The binder covered the outer face of a β-sheet, together with the loops along its edge, on a DUF1579 domain-containing protein from an unclassified Caulobacter. This surface mixed aromatic rings with valines, threonines and bare stretches of glycine backbone.

Target sequence: MSHAPSTAAALTGVWNGRYSYDGPYAPGDFVAVLFETGGHVGGTTHEPDWTGTTADRLLYATLEGARQGCDVRFAKTYDGSGGQTHTVRYQGELSPCGTEIEGAWAVPGVCTGRFLMIRPAGKAVAVEREAVEAV

Starting minibinder, 70 residues long: DIYFESLEDLLDHDDFEYFKEEVLSDGETAYYFRVKQIKGMIFISILDKKRNIMKQELYLNDRLLYEREF

Backbone model:
């Protein structure tokens, strides 16, 4: 029997991510470094430069979003690296162990897909799901 | 205060290594963390004298990647 730690900063840390398309495109990998304060989630991602414009470049994006219980939502906006400035909307669910976020992404009117973000179990903060009581 | 609790979470977090603090003007203090998995990545949390977070910055080498003012 143990008490769970606070969930106030459940998403803070380094995450390994992968996204796939609802189409015939190759999946991509990224790393996210997240900082959660008061339910607000900010941070950065980086990924290999898939534009092919320079061999040594990474693509960088900022993340801005929020977590409420297990519900996680981000806007990921590329910072101009590789000529990319668009925003991708992510909406997913944090696993009970706090080690996985899985869900859907969309570029409105353009494309959609799925994503998974993971981190090792020893780095996760235990997350209690927010219960909605049905009377 | 939830902002002070956020600093404590970083101090105990396996992904971050605290390595420096710097006293700034007016009793403000900058706390520096290496992001262990990413060489050259440094997170900086700046607190006022009442221990409220004023600003957070994330650098990769000399490039500012993320910034939030509180």
């Amino acid at each position: 029997m143990s008490h769970a730690p606070s969930t106030a900063a459940a998403l803070t840390g380094v995450w390994n991510g992968r996204y796939s398309y609802d189409g015939p495109y190759a999946p991509g990998d990224f790393v996210a470094v997240l900082f959660e304060t008061g339910g607000h989630v900010g941070g950065t991602t980086h990924e290999p430069d898939w534009t092919g414009t320079t061999a040594d470049r990474l693509l960088y994006a900022t993340l801005e979003g929020a977590r409420q219980g297990c519900d996680v939502r981000f806007a990921k906006t590329y910072d101009g690296s590789g000529g990319q400035t668009h925003t991708v909307r992510y909406q997913g669910e944090l696993s009970p162990c706090g080690t996985e976020i899985e869900g859907a992404w969309a570029v409105p009117g353009v494309c959609t897909g799925r994503f998974l973000m993971i981190r090792p179990a020893g780095k996760a903060v235990a997350v209690e799901r927010e219960a909605v009581e049905a009377v | 205060d939830i902002y002070f609790e956020s600093l404590e979470d970083l101090l105990d977090h396996d992904d971050f290594e605290y390595f420096k603090e710097e006293v700034l003007s007016d009793g403000e203090t900058a706390y520096y963390f290496r992001v262990k998995q990413i060489k050259g990545m440094i997170f900086i949390s700046i607190l006022d004298k009442k221990r409220n977070i004023m600003k957070q910055e994330l650098y990769l080498n000399d490039r500012l990647l993320y910034e939030r003012e509180f």

All structures and effects on binding were computed with a model, and none was measured. Each candidate was made from the best design so far, called the reference, and compared with it.

The first candidate modeled Val35Leu and Leu60His in the binder, and the pair appeared to impair binding. Leu35 reached the target's Val33, while His60 hydrogen-bonded to the target's Tyr60, against which leucine had packed. Trading nonpolar packing for a polar bond may have been costly, but neither edit was tested alone. Both were dropped.

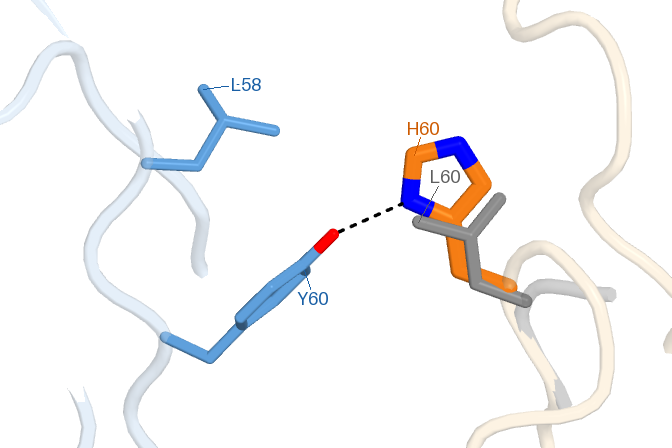
Leu60His beside the target's Leu58 and Tyr60, with the old side chain in gray, the new one in orange and target residues in blue. Each close-up shows one of several predicted models, with close polar atoms joined by dashes; only those that persist from model to model count as bonds in the text.

His13Asn seemed to leave predicted affinity intact. Asparagine kept this loop position's hydrogen bond to the backbone of the target's Thr12 but no longer lay against that residue, suggesting that the ring added little. Contacts with the target's Thr37 also lapsed, and the reference stood.

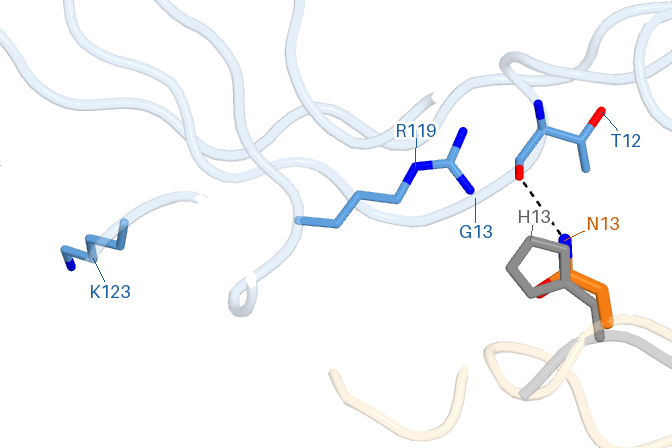
His13Asn near the target's Thr12 and Gly13.

Applied together, Ile2Pro and Ile38Thr were predicted to benefit binding. Pro2 settled against the target's Gly38, which isoleucine had only grazed, and Thr38 stayed on the target's His46. The binder's Tyr3 left the target's Thr37 for Ala10 and Glu36, and formed a backbone hydrogen bond with Gly38. Proline restricts the backbone and may have organized this loop, though the two edits were never separated. This candidate became the reference.

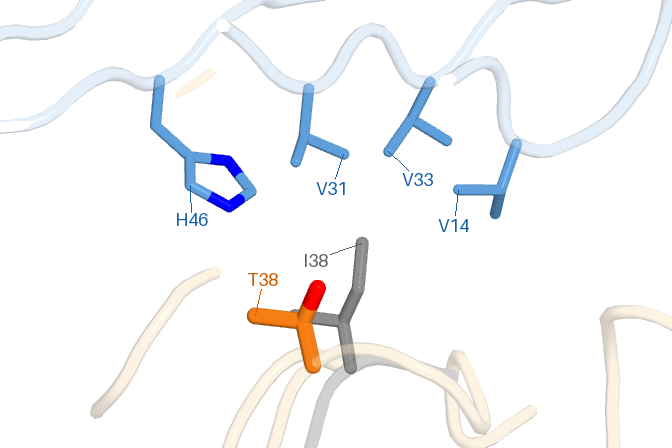
Ile38Thr among the target's Val14, Val31, Val33 and His46.

Next came Tyr3His with Phe16Leu, which appeared to impair modeled binding severely. His3 kept the backbone bond to the target's Gly38 but lost Ala10 and Glu36. Leu16, on the first strand, still met the target's Phe35 but no longer Thr12. Both smaller side chains covered less surface, so either could have been responsible, and neither was kept.

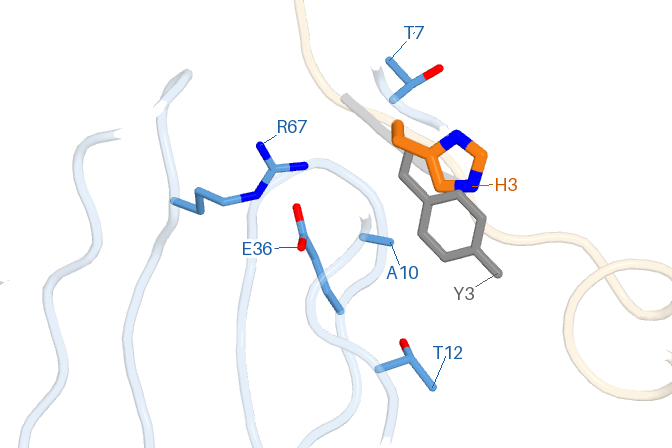
Tyr3His near the target's Ala10, Thr12 and Glu36.

Gln37Tyr, Gln56Phe, Leu65Gln and Arg68Thr seemed to diminish computed affinity greatly. Phe56 gained packing against the target's Phe35, but Tyr37 let go of the target's Val14 and Asn16, and Thr68 of its His40. Polar Gln65 only brushed the target's Thr44 and Tyr60, where leucine had rested. The losses presumably outweighed the gain, and the set was discarded.

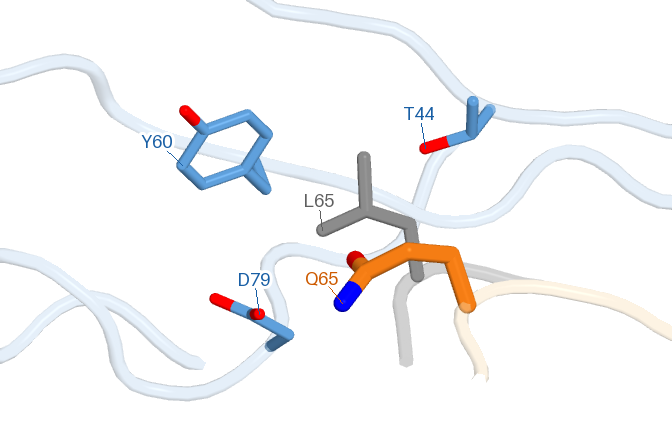
Leu65Gln beside the target's Thr44, Tyr60 and Asp79.

On its own, Leu65Val was predicted to be detrimental to binding. From the fifth strand, leucine had spanned the target's Thr44 and Tyr60, whereas valine reached only Thr44. Both side chains are hydrophobic, so length or shape probably mattered here. Leucine stayed.

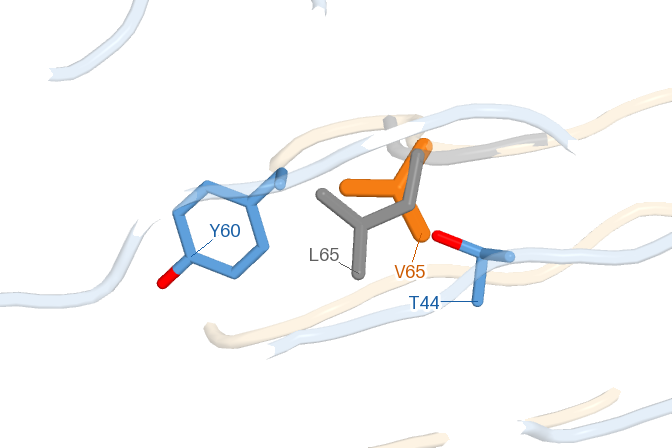
Leu65Val with the target's Thr44 and Tyr60.

When Phe16Asp was modeled, it appeared to impair binding badly. Phenylalanine had lain against the target's Thr12 and Phe35, but with aspartate the binder could not be placed reliably, leaving no new contacts to read. A short, charged side chain is costly to take out of water and likely suited this spot poorly. The edit was rejected.

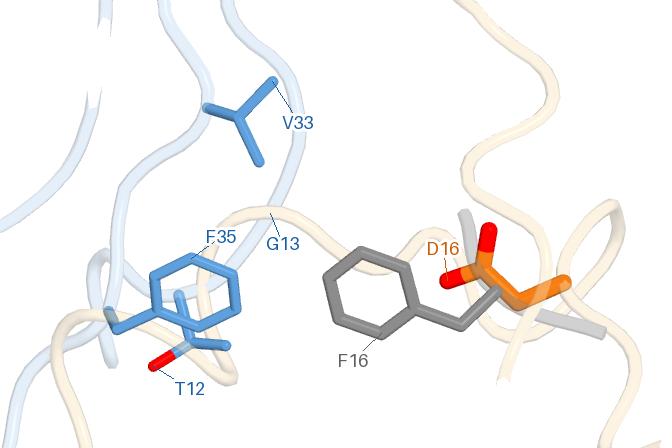
Phe16Asp laid onto the reference's pose, with the target's Thr12, Gly13, Val33 and Phe35.

Leu60Met seemed to enhance predicted affinity. Like leucine, methionine on the fourth strand packed against the target's Tyr60, and its flexible, sulfur-containing chain may have fitted the ring better. Elsewhere, the binder's Thr38 gained a hydrogen bond to the target's His46, its Met41 packed against that histidine, and its Gln56 met the target's Phe35. Met60 joined the reference.

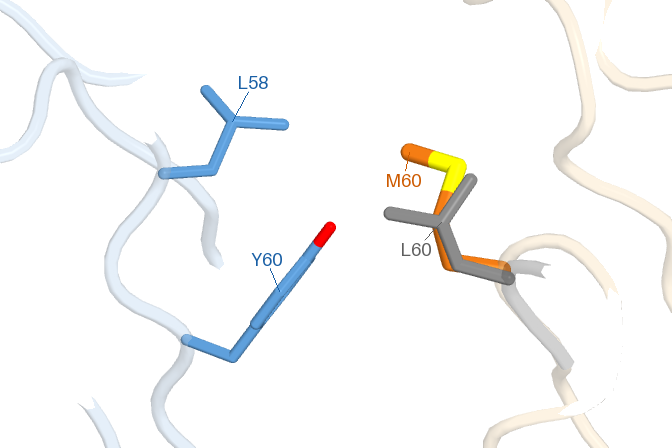
Leu60Met beside the target's Leu58 and Tyr60.

In this new reference, Tyr3Arg and Glu5Gln were predicted to be detrimental to binding. Arg3 held on to the target's Gly38 but, like histidine earlier, gave up Ala10 and Glu36. Gln5 still bonded to the target's Thr12 while losing a backbone hydrogen bond to Thr37. Either loss might have loosened the N-terminal loop, and the pair was dropped.

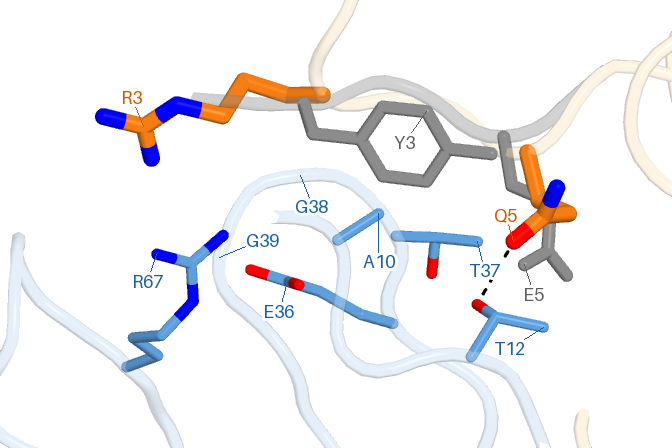
Tyr3Arg and Glu5Gln near the target's Ala10, Thr12, Glu36, Thr37 and Gly38.

The next candidate combined Phe4Gln, Glu5Pro, Gln56Leu and Tyr66Trp, and appeared to leave modeled binding unaffected. Gln4 lost the target's Gly38, and Pro5 rested on its Thr37 without the bond to Thr12. Leu56 remained on the target's Phe35. Trp66 covered the target's Gly42 and Gly43, as tyrosine had, while adding Phe35, Thr44 and a hydrogen bond to Glu64. Gains and losses may have canceled, or all been small. The reference was unchanged.

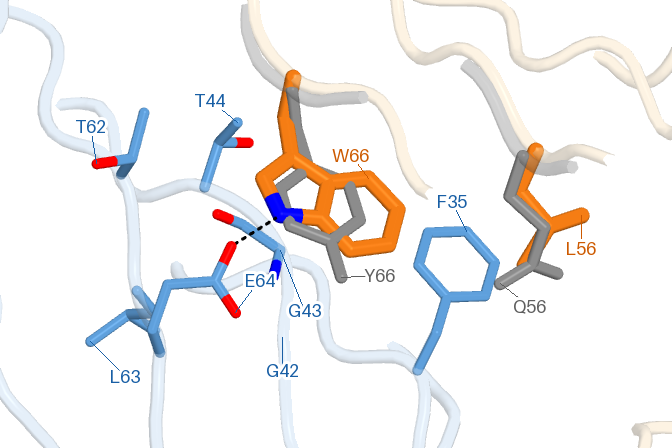
Tyr66Trp and Gln56Leu with the target's Phe35, Gly42, Gly43, Thr44 and Glu64.

Tyr66Trp alone seemed to leave computed affinity intact. Glycines leave room for a flat ring to lie on the backbone, and the target's Gly42 and Gly43 apparently accepted either ring. Tryptophan again reached the target's Phe35 and Glu64, but the binder's Arg68 moved off the target's His40, perhaps offsetting the gain. The edit was not adopted here.

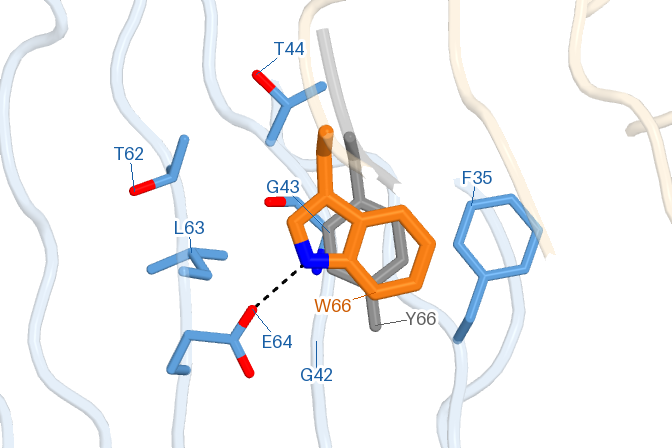
Tyr66Trp with the target's Phe35, Gly42, Gly43 and Glu64.

Pairing Phe4Gln with Tyr66Trp was predicted to be neutral for binding. Trp66 made much the same contacts, while Gln4 only skimmed the target's Thr37 and Gly38. Since tryptophan alone had also been neutral, the packing of the binder's Phe4 on that glycine probably counted for little. The reference stayed.

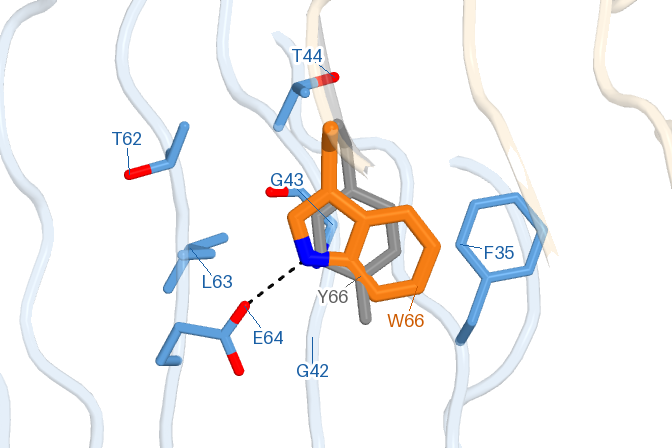
Tyr66Trp with the target's Phe35, Gly42, Gly43, Thr44 and Glu64.

Modeled together, Gln56Leu, Leu58Ile, Tyr66Trp and Phe70Tyr appeared to enhance binding. The binder's Leu58 had touched the target's Val33 and Thr44, and isoleucine instead met Phe35, Gly43 and Thr44. The binder's Leu56, Trp66 and unedited Leu10 also gathered around Phe35, while Tyr70 kept phenylalanine's place on the target's Thr37. A snugger nonpolar enclosure of Phe35 was a plausible cause, though no single edit could take the credit. All four entered the reference.

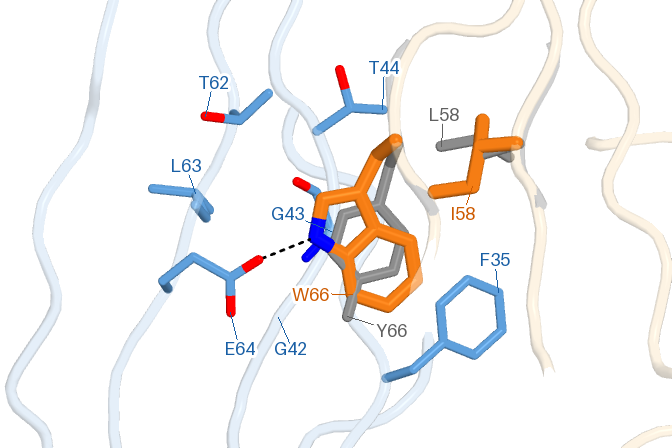
Tyr66Trp and Leu58Ile with the target's Phe35, Gly43, Thr44, Thr62 and Glu64.

Tyr3Arg, Met41Phe, Leu56Asp and Trp66Tyr seemed to diminish predicted affinity sharply. The binder shifted on the target, and neither Arg3 nor Asp56 found a stable partner. Tyr66 lost the target's Phe35 and Glu64, although Phe41 touched the target's Thr44 as well as His46. Putting a charge beside Phe35 and removing the binder's Tyr3 could both have contributed. None of these edits was kept.

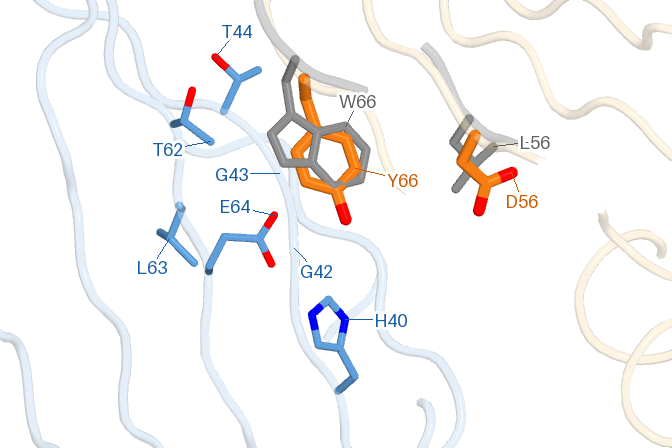
Trp66Tyr and Leu56Asp with the target's His40, Gly42, Gly43, Thr62 and Glu64.

Applied to the same reference, Arg68Tyr was predicted to be neutral for binding. Tyrosine still lay against the target's His40 but gave up arginine's hydrogen bond to it and a salt bridge with the target's Glu64. Those polar links may have been worth little in competition with water. Arginine was retained.

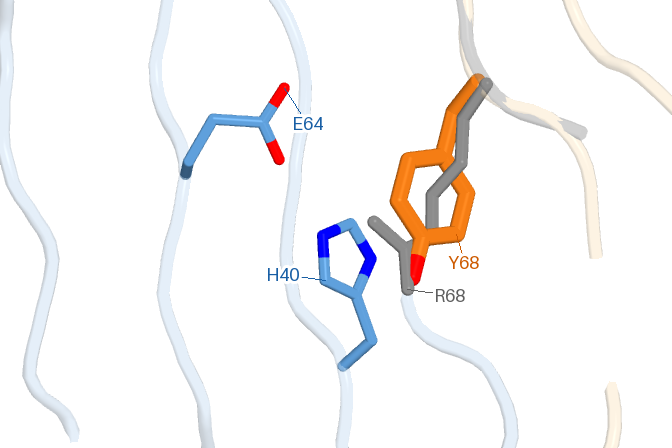
Arg68Tyr beside the target's His40 and Glu64.

A candidate carrying Leu10Phe, Phe16Tyr, Phe43Tyr and Leu65Met appeared to impair modeled binding severely. In the reference, the first three positions all touched the target's Phe35, and Leu65 lay on its Thr44 and Tyr60. Added bulk and hydroxyl groups may have crowded Phe35, but no trustworthy pose emerged, so contacts could not explain the result. The edits were discarded.

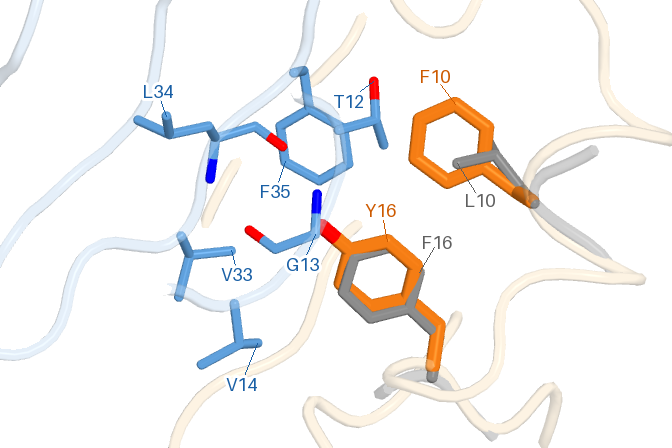
Phe16Tyr and Leu10Phe laid onto the reference's pose, with the target's Thr12, Gly13, Val33 and Phe35.

The best design therefore carried Ile2Pro, Ile38Thr, Gln56Leu, Leu58Ile, Leu60Met, Tyr66Trp and Phe70Tyr. It had a confidently modeled interface and was predicted to bind far better than the start.

Final sequence: DPYFESLEDLLDHDDFEYFKEEVLSDGETAYYFRVKQTKGMIFISILDKKRNIMKLEIYMNDRLLWEREY

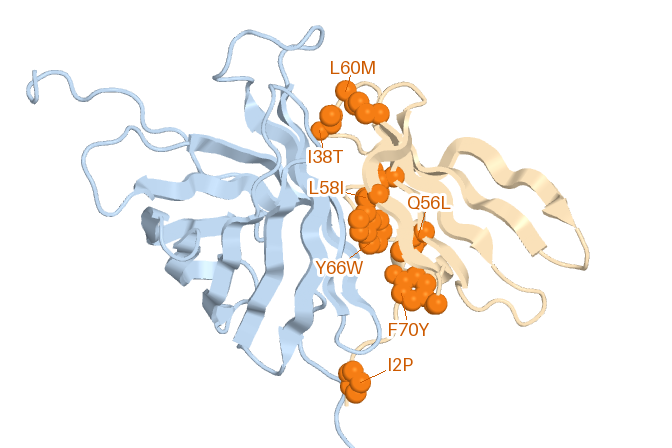
The final complex, with the target in pale blue, the binder in pale orange and side chains that differ from the start as orange spheres.

Overall, the predictions favored a nonpolar cluster around the target's Phe35, built from the binder's Leu10, Phe16, Phe43, Leu56, Ile58 and Trp66. Against the target's Tyr60, they preferred methionine at binder position 60 and leucine at 65, long enough to span that ring and the target's Thr44. They also favored the loop with Pro2 and Tyr3, lying against the target's Gly38, Ala10 and Glu36. There was latitude at binder positions 13 (histidine or asparagine), 66 (tyrosine or tryptophan) and 68 (arginine or tyrosine).

The clearest things to avoid were aspartate at binder position 16 and the shorter valine at 65. Combined edits also warned, less directly, against any other replacement tried for the binder's Phe16, against losing its Tyr3, and against adding charge or hydroxyl groups around the target's Phe35.